Interviewer: The binder covers an exposed strand of a Leviviricetes coat protein, along with the neighboring sheet, a loop and nearby helices. These are the sequences.

Target: MFSDPISVLYEGAAHNHARTSADNPSTFTYVDETDGVTQTVSVRQTTSKSRFRHEFRISRSKIAADPITLANGEIGASVYLVIDEPRAGFTDTDLNDIAASLFKYLSGAAPSDTTNVLKLLTGEY

Starting minibinder, 63 residues: GYVRIYLIIIARDPNGLPRVPAAIRITIGPEPDDDDELNRRARALDRALDNGDDQEVKRILDQ

Co-folded model of the target and the binder:
Amino acid sequence: MFSDPISVLYEGAAHNHARTSADNPSTFTYVDETDGVTQTVSVRQTTSKSRFRHEFRISRSKIAADPITLANGEIGASVYLVIDEPRAGFTDTDLNDIAASLFKYLSGAAPSDTTNVLKLLTGEY
Amino acid sequence: GYVRIYLIIIARDPNGLPRVPAAIRITIGPEPDDDDELNRRARALDRALDNGDDQEVKRILDQ
């Protein structure tokens, strides 16, 4: 069971995200009331006849003014990690090793180094 | 076995226009030819990512 709260970075600093739903998906929320930003972490487990799907999502939303109309609109971004595996086959240790390899590469040489994430976002290949 | 791992980033600007999704996809093993629901969703997701159709990617992931 994931902790309540979970500690997740927001703007480079750790913030507690309190559990706001214990269902499936489970949700954890942090609100930056100064900037009107909500960051939500959600965890969803889905099963089918022959497969499992594990999803970890971080979503951020805020209200921003349209620079032309000056009317407020909602903007959002989401990052999804999805692991889709057969019910039989790989162990949790195997999948954890693969996922950790991905995270280690994306985190670069230091915990806050997001150079490779930025390459992905700018369309490098 | 066959395993799919996705890292997908979707963002929308204030005008509501979607930005092209960014994705890393790791696939291990040959894709099975079956009608499992999650396999059907994954094939649809792969097509949406190939097409850069972020609204369809979001629709599939939110199901």
């Amino acid at each position: 069971m994931f902790s309540d709260p979970i500690s997740v970075l927001y703007e480079g600093a750790a913030h507690n995200h309190a559990r706001t739903s214990a269902d499936n998906p489970s949700t954890f929320t942090y609100v930056d009331e100064t900037d009107g930003v909500t960051q939500t972490v959600s965890v969803r487990q889905t099963t089918s006849k022959s497969r499992f799907r594990h999803e970890f999502r971080i979503s951020r939303s805020k209200i921003a003014a349209d620079p032309i109309t000056l009317a407020n609109g909602e903007i959002g971004a989401s990052v999804y990690l999805v692991i889709d595996e057969p019910r039989a086959g790989f162990t949790d240790t195997d999948l954890n090793d693969i996922a950790a390899s991905l995270f280690k590469y994306l985190s670069g040489a230091a915990p806050s180094d997001t150079t490779n994430v930025l390459k992905l976002l700018t369309g490098e290949y | 076995g066959y395993v799919r791992i996705y890292l997908i980033i979707i963002a929308r600007d204030p005008n509501g226009l979607p930005r092209v999704p960014a994705a890393i996809r790791i696939t291990i093993g040959p894709e099975p030819d079956d009608d499992d629901e999650l396999n059907r969703r994954a094939r649809a997701l792969d097509r949406a990512l190939d097409n850069g159709d972020d609204q369809e990617v979001k629709r599939i992931l939110d199901q």

How do the two fit together?

Designer: The binder's first strand pairs with the target's, forming backbone hydrogen bonds to target Gly76, Ser78, Tyr80, Val82 and Asp84. On one side, hydrophobic binder residues meet the target's helices. On the other, the binder's helices lie across the sheet. All structures and binding effects here are predictions, not experimental measurements.

Interviewer: Each trial modifies the parent sequence, meaning the best design so far. What does V3F+A22V do?

Designer: The predicted effect is negative. Binder Val3, on the first strand, sits against target Glu85, Phe90 and Leu95. The larger phenylalanine reaches Pro86 and Asp92 but loses Phe90. On the binder's third strand, Val22 gives up the contact alanine had with target Leu120. Added bulk may disturb this hydrophobic face, though either substitution could be responsible.

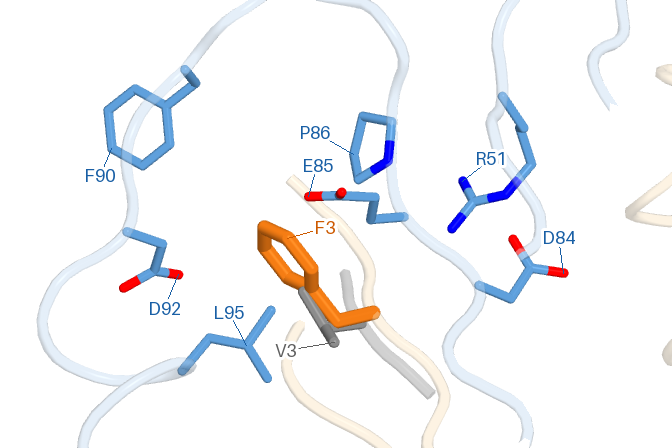
V3F, with the old side chain in gray, the new one in orange and target residues, including Glu85, Phe90 and Leu95, in blue. The close-ups each come from a single predicted structure, whose polar contacts are dashed; some don't hold up in repeat predictions, and the text doesn't count them.

Interviewer: What about the charge reversal R12E?

Designer: It is predicted to be neutral, so the parent sequence stays. Binder residue 12 hydrogen-bonds to target Gly76 through its backbone, which arginine and glutamate do equally well. That may be why its charge matters little.

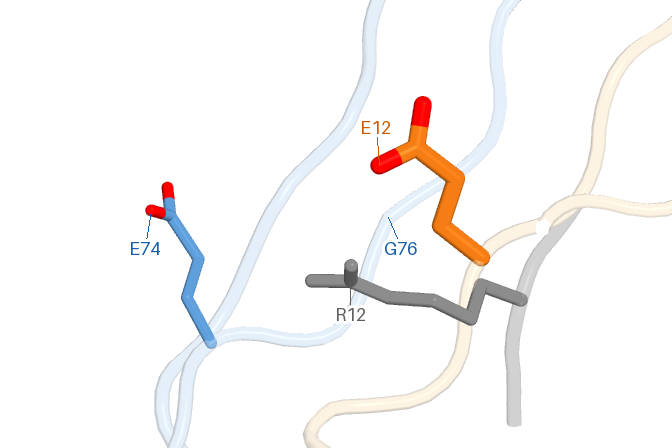
R12E beside target Glu74 and Gly76.

Interviewer: And D36A+Q63F?

Designer: The pair is computed to be strongly unfavorable, and no reliable bound arrangement emerges. In the parent sequence, binder loop residue Asp36 hydrogen-bonds to target Ser48 and Ser50, while the terminal Gln63 makes a backbone bond to target Arg44. Alanine cannot replace a carboxylate's hydrogen bonds, a plausible cause, but the phenylalanine may also contribute.

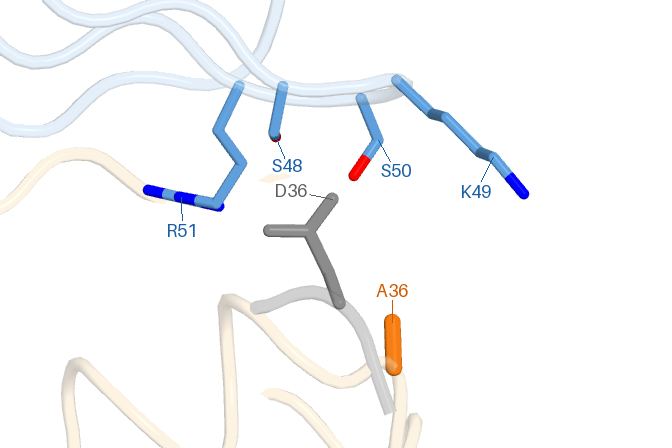
D36A with target Ser48, Lys49, Ser50 and Arg51.

Interviewer: How does L38M+L45S fare?

Designer: Predicted binding is much weaker, with the binder's placement uncertain. Both positions lie in its first helix. Leu38 ordinarily nestles among target Thr46 to Ser48 and Arg51 to Arg53, whereas Leu45 has no persistent target contact. Flexible methionine might fit less well, or polar serine might undermine the binder's own fold.

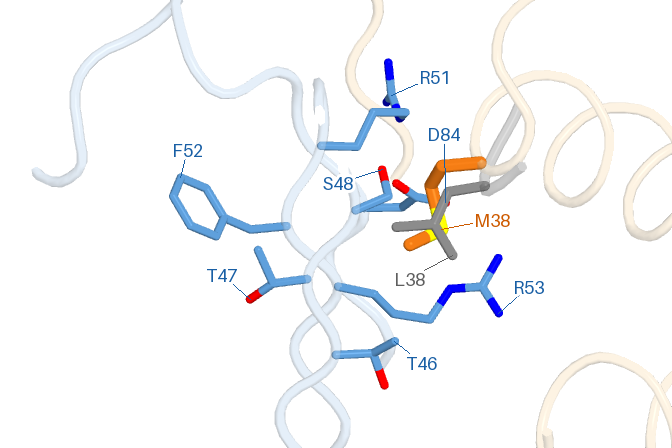
L38M among target Thr46, Ser48, Arg51 and Arg53.

Interviewer: What happens with Y6M?

Designer: It is predicted to destabilize the complex severely, leaving no dependable model of it. Binder Tyr6, in the paired strand, both rests against target Val82 and shares backbone hydrogen bonds with it. Methionine could make the same backbone bonds, so I infer that the tyrosine side chain matters.

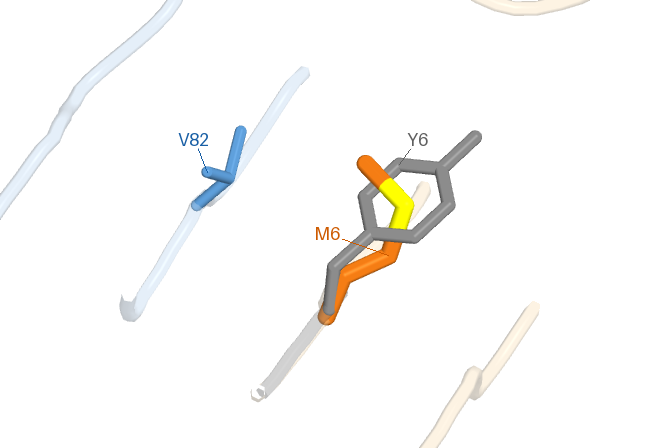
Y6M next to target Val82.

Interviewer: And V3A?

Designer: The predicted effect is strongly negative, and the binder again finds no convincing position. Alanine lacks the branches with which binder Val3 reaches target Phe90 and Leu95. It also favors strands less, so both packing and pairing could suffer.

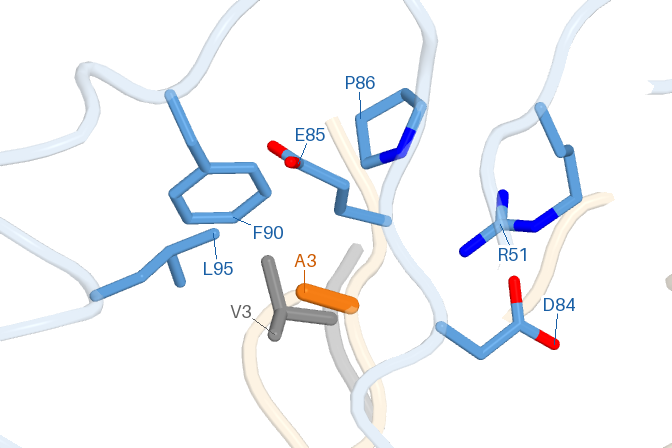
V3A near target Glu85, Phe90 and Leu95.

Interviewer: What comes of I10V+R12E?

Designer: Predicted binding is stronger, and this becomes the parent sequence. Both binder residues keep their backbone bonds, to target Ser78 and Gly76, and the shorter Val10 now touches target Tyr80. Binder Leu7 also meets target Leu81, although binder Arg4 loses its salt bridge to Asp84. Since R12E alone was neutral, valine is the likelier contributor, perhaps by letting the strands sit more snugly.

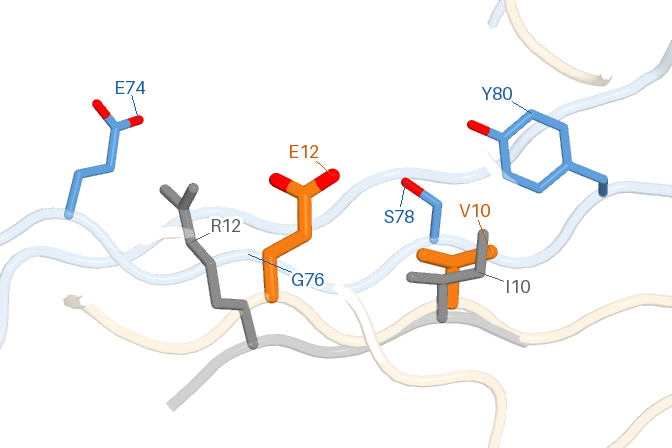
I10V+R12E with target Glu74, Gly76, Ser78 and Tyr80.

Interviewer: How about I28L+L38I?

Designer: That is computed to be unfavorable. On the binder's third strand, Leu28 contacts target Phe90 and Ile98 just as isoleucine did. Ile38, however, loses target Phe52, and binder Leu61 loses a backbone bond to target Arg53. Both substitutions only move a branch point, which suggests that shape matters, but their effects cannot be separated here.

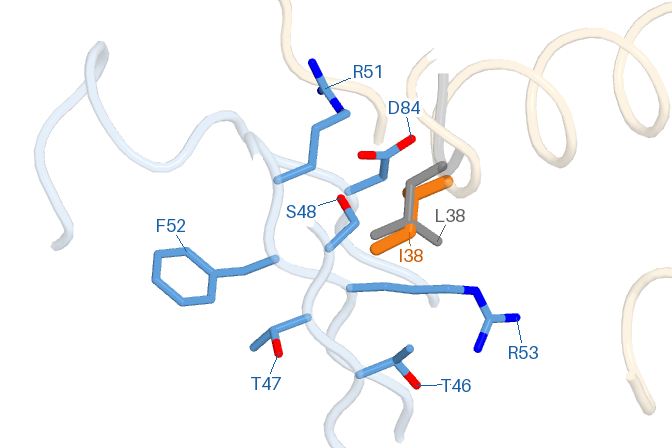
L38I with target Thr46, Arg51, Phe52 and Arg53.

Interviewer: What does A42M do?

Designer: It is predicted to be deleterious. Ala42, in the binder's first helix, only grazes target Asp84, while methionine presses against it. A hydrophobic chain beside a carboxylate may crowd it or shield it from water, so the extra contact need not help.

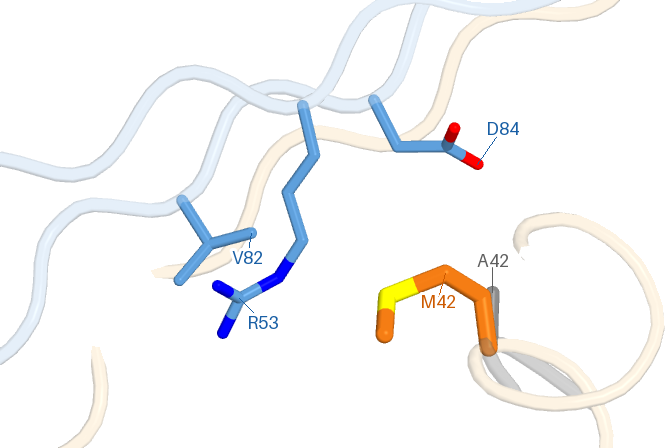
A42M near target Arg53, Val82 and Asp84.

Interviewer: And P14A?

Designer: The predicted effect is positive, so it is carried forward. Pro14, in the binder loop after the paired strand, touches target Ile75, and alanine gives that up. Elsewhere, binder Ala11 gains contact with target Ala77, and binder Asp34 hydrogen-bonds to target Ser50. Removing proline's rigid ring may let the end of the strand settle.

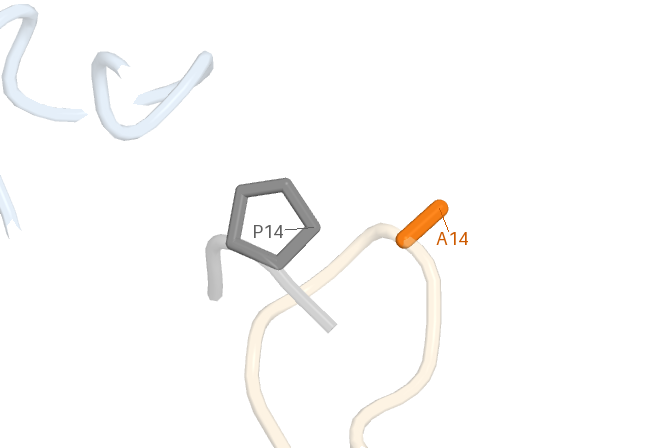
P14A, with the old binder laid onto the new pose and no target residue close enough to draw.

Interviewer: What about L17E+L38I?

Designer: Predicted binding is weaker. Position 17, on the binder's second strand, has no lasting target contact as either leucine or glutamate. Ile38 again misses target Phe52, and the bonds from binder Asp34 to Ser50 and Leu61 to Arg53 disappear. Suspicion falls on the recurring L38I, though glutamate could affect the binder's fold.

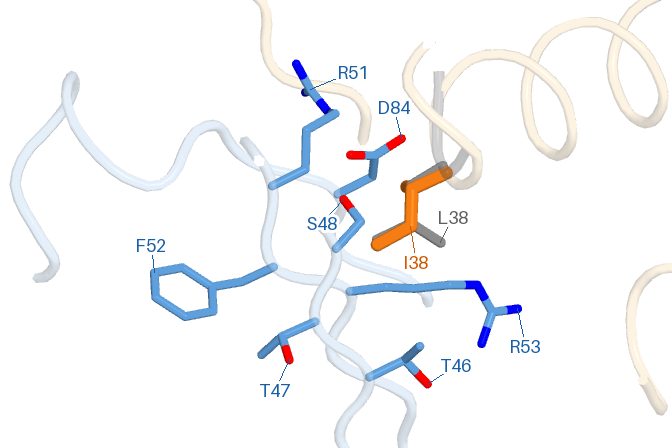
L38I beside target Ser48, Arg51, Phe52 and Arg53.

Interviewer: How does A42M behave in the current parent sequence?

Designer: It is predicted to destabilize the complex here too. Methionine now lies against target Arg53 as well as Asp84, while binder Glu12 loses a hydrogen bond to the Gly76 backbone and binder Asp34 loses Ser50. This charged patch appears to suit a small neighbor better.

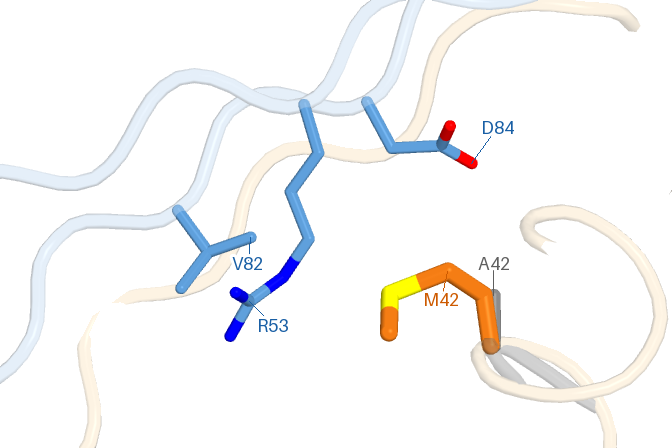
A42M with target Arg53, Val82 and Asp84.

Interviewer: And I9L?

Designer: It is computed to be unfavorable. Either side chain at this binder strand position contacts target Val79 and Leu121, and only the distant bond from binder Asp34 to Ser50 is lost. The contacts explain little, although isoleucine's greater preference for strands could matter.

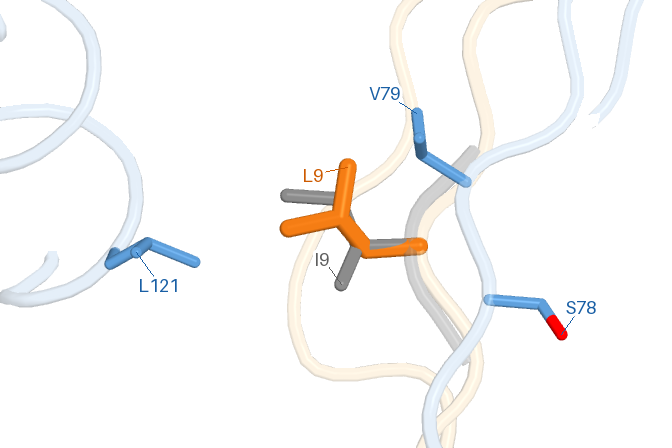
I9L near target Ser78, Val79 and Leu121.

Interviewer: What is the outcome of V3A+L38I?

Designer: The pair is predicted to be highly deleterious. Binder Ala3 keeps target Glu85 and Phe90 but no longer reaches Leu95, and Ile38 loses target Phe52. Hydrogen bonds from binder Glu12, Asp34 and Leu61 also go. Two separate packing sites seem to loosen at once.

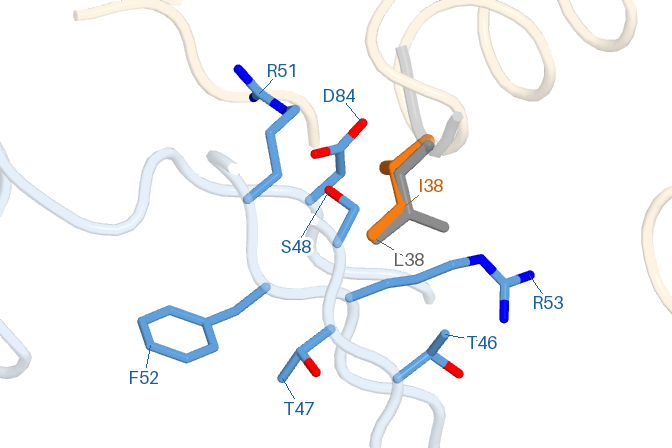
L38I among target Thr46, Thr47, Phe52 and Arg53.

Interviewer: And L38I by itself?

Designer: The predicted effect is negative. This time isoleucine keeps all of leucine's target neighbors, so losing Phe52 cannot be the general explanation. Binder Ala11, Glu12 and Asp34 lose contacts instead. Isoleucine branches close to the backbone and suits helices less well, which may shift how the binder sits.

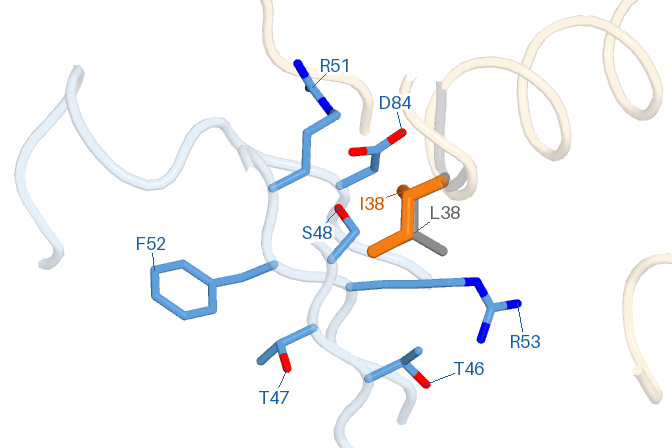
L38I with target Thr46, Ser48, Arg51, Phe52 and Arg53.

Interviewer: What about V3A alone in this parent sequence?

Designer: Predicted binding is weaker, though the drop is less drastic than in the starting design. Binder Ala3 again falls short of target Leu95, and at the strand's far end binder Ala11 loses Ala77. Together with the earlier phenylalanine trial, this suggests a site sized for valine.

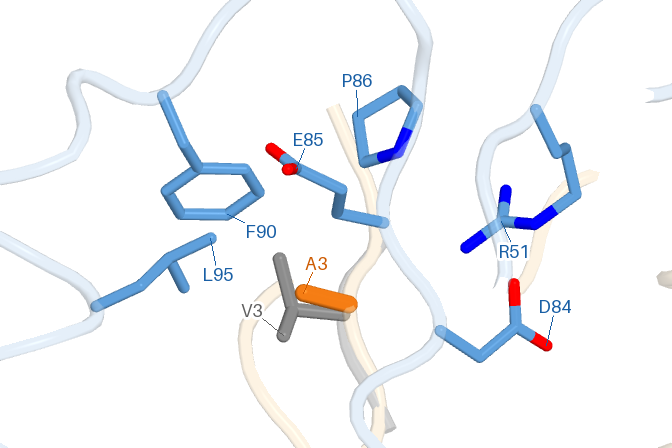
V3A beside target Glu85, Phe90 and Leu95.

Interviewer: What does Y2P do?

Designer: It is predicted to stabilize the complex and is kept. Binder residue 2, just before the paired strand, retains its backbone hydrogen bond to target Arg51. Binder Asn39 now bonds to and lies against Arg51, although Leu38 loses target Thr46 and Thr47. The salt bridge from binder Arg4 to Asp84 returns, but it also appears in unfavorable trials, so it is a poor explanation alone. Proline may hold the strand's entrance in a suitable shape.

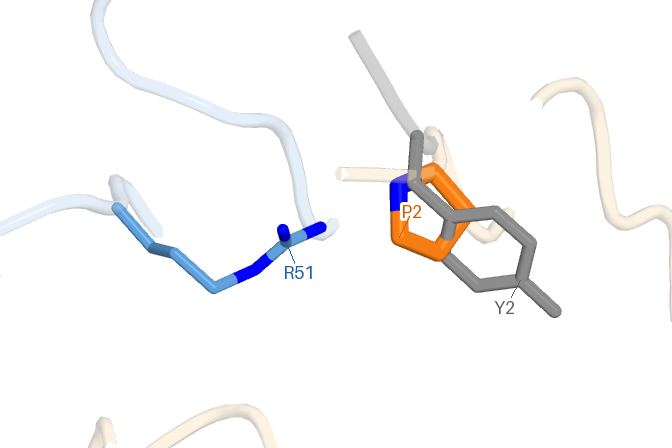
Y2P next to target Arg51.

Interviewer: Which design comes out best overall?

Designer: The one carrying Y2P+I10V+R12E+P14A. Its predicted binding is much stronger than the starting design's, and its interface is modelled with confidence.

Final sequence: GPVRIYLIIVAEDANGLPRVPAAIRITIGPEPDDDDELNRRARALDRALDNGDDQEVKRILDQ

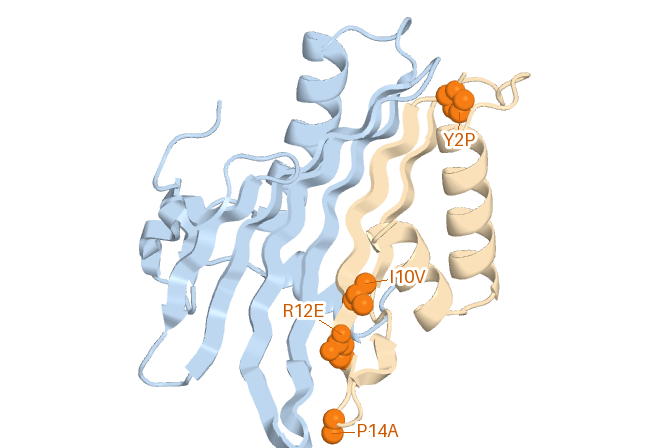
The final complex, with the target in pale blue, the binder in pale orange and side chains that differ from the start as orange spheres.

Interviewer: So what does this target want from a binder?

Designer: The predictions favor a strand paired along target Gly76 to Asp84, with branched hydrophobic side chains: binder Val3 against Phe90 and Leu95, Ile9 against Val79 and Leu121, and probably Val10 against Tyr80. They also favor aromatic Tyr6 over target Val82, proline before the strand and alanine in the loop after it. Binder position 12 tolerates either charge.

Across the sheet, they favor binder Leu38 beside target Arg51 and Arg53, and a small residue at 42 near Asp84. Binder Asp36, bonding to Ser48 and Ser50, looks worth keeping, although it was never changed alone. The models argue against shrinking Val3, putting methionine at 6 or 42, and assuming that leucine and isoleucine are interchangeable at 9 or 38.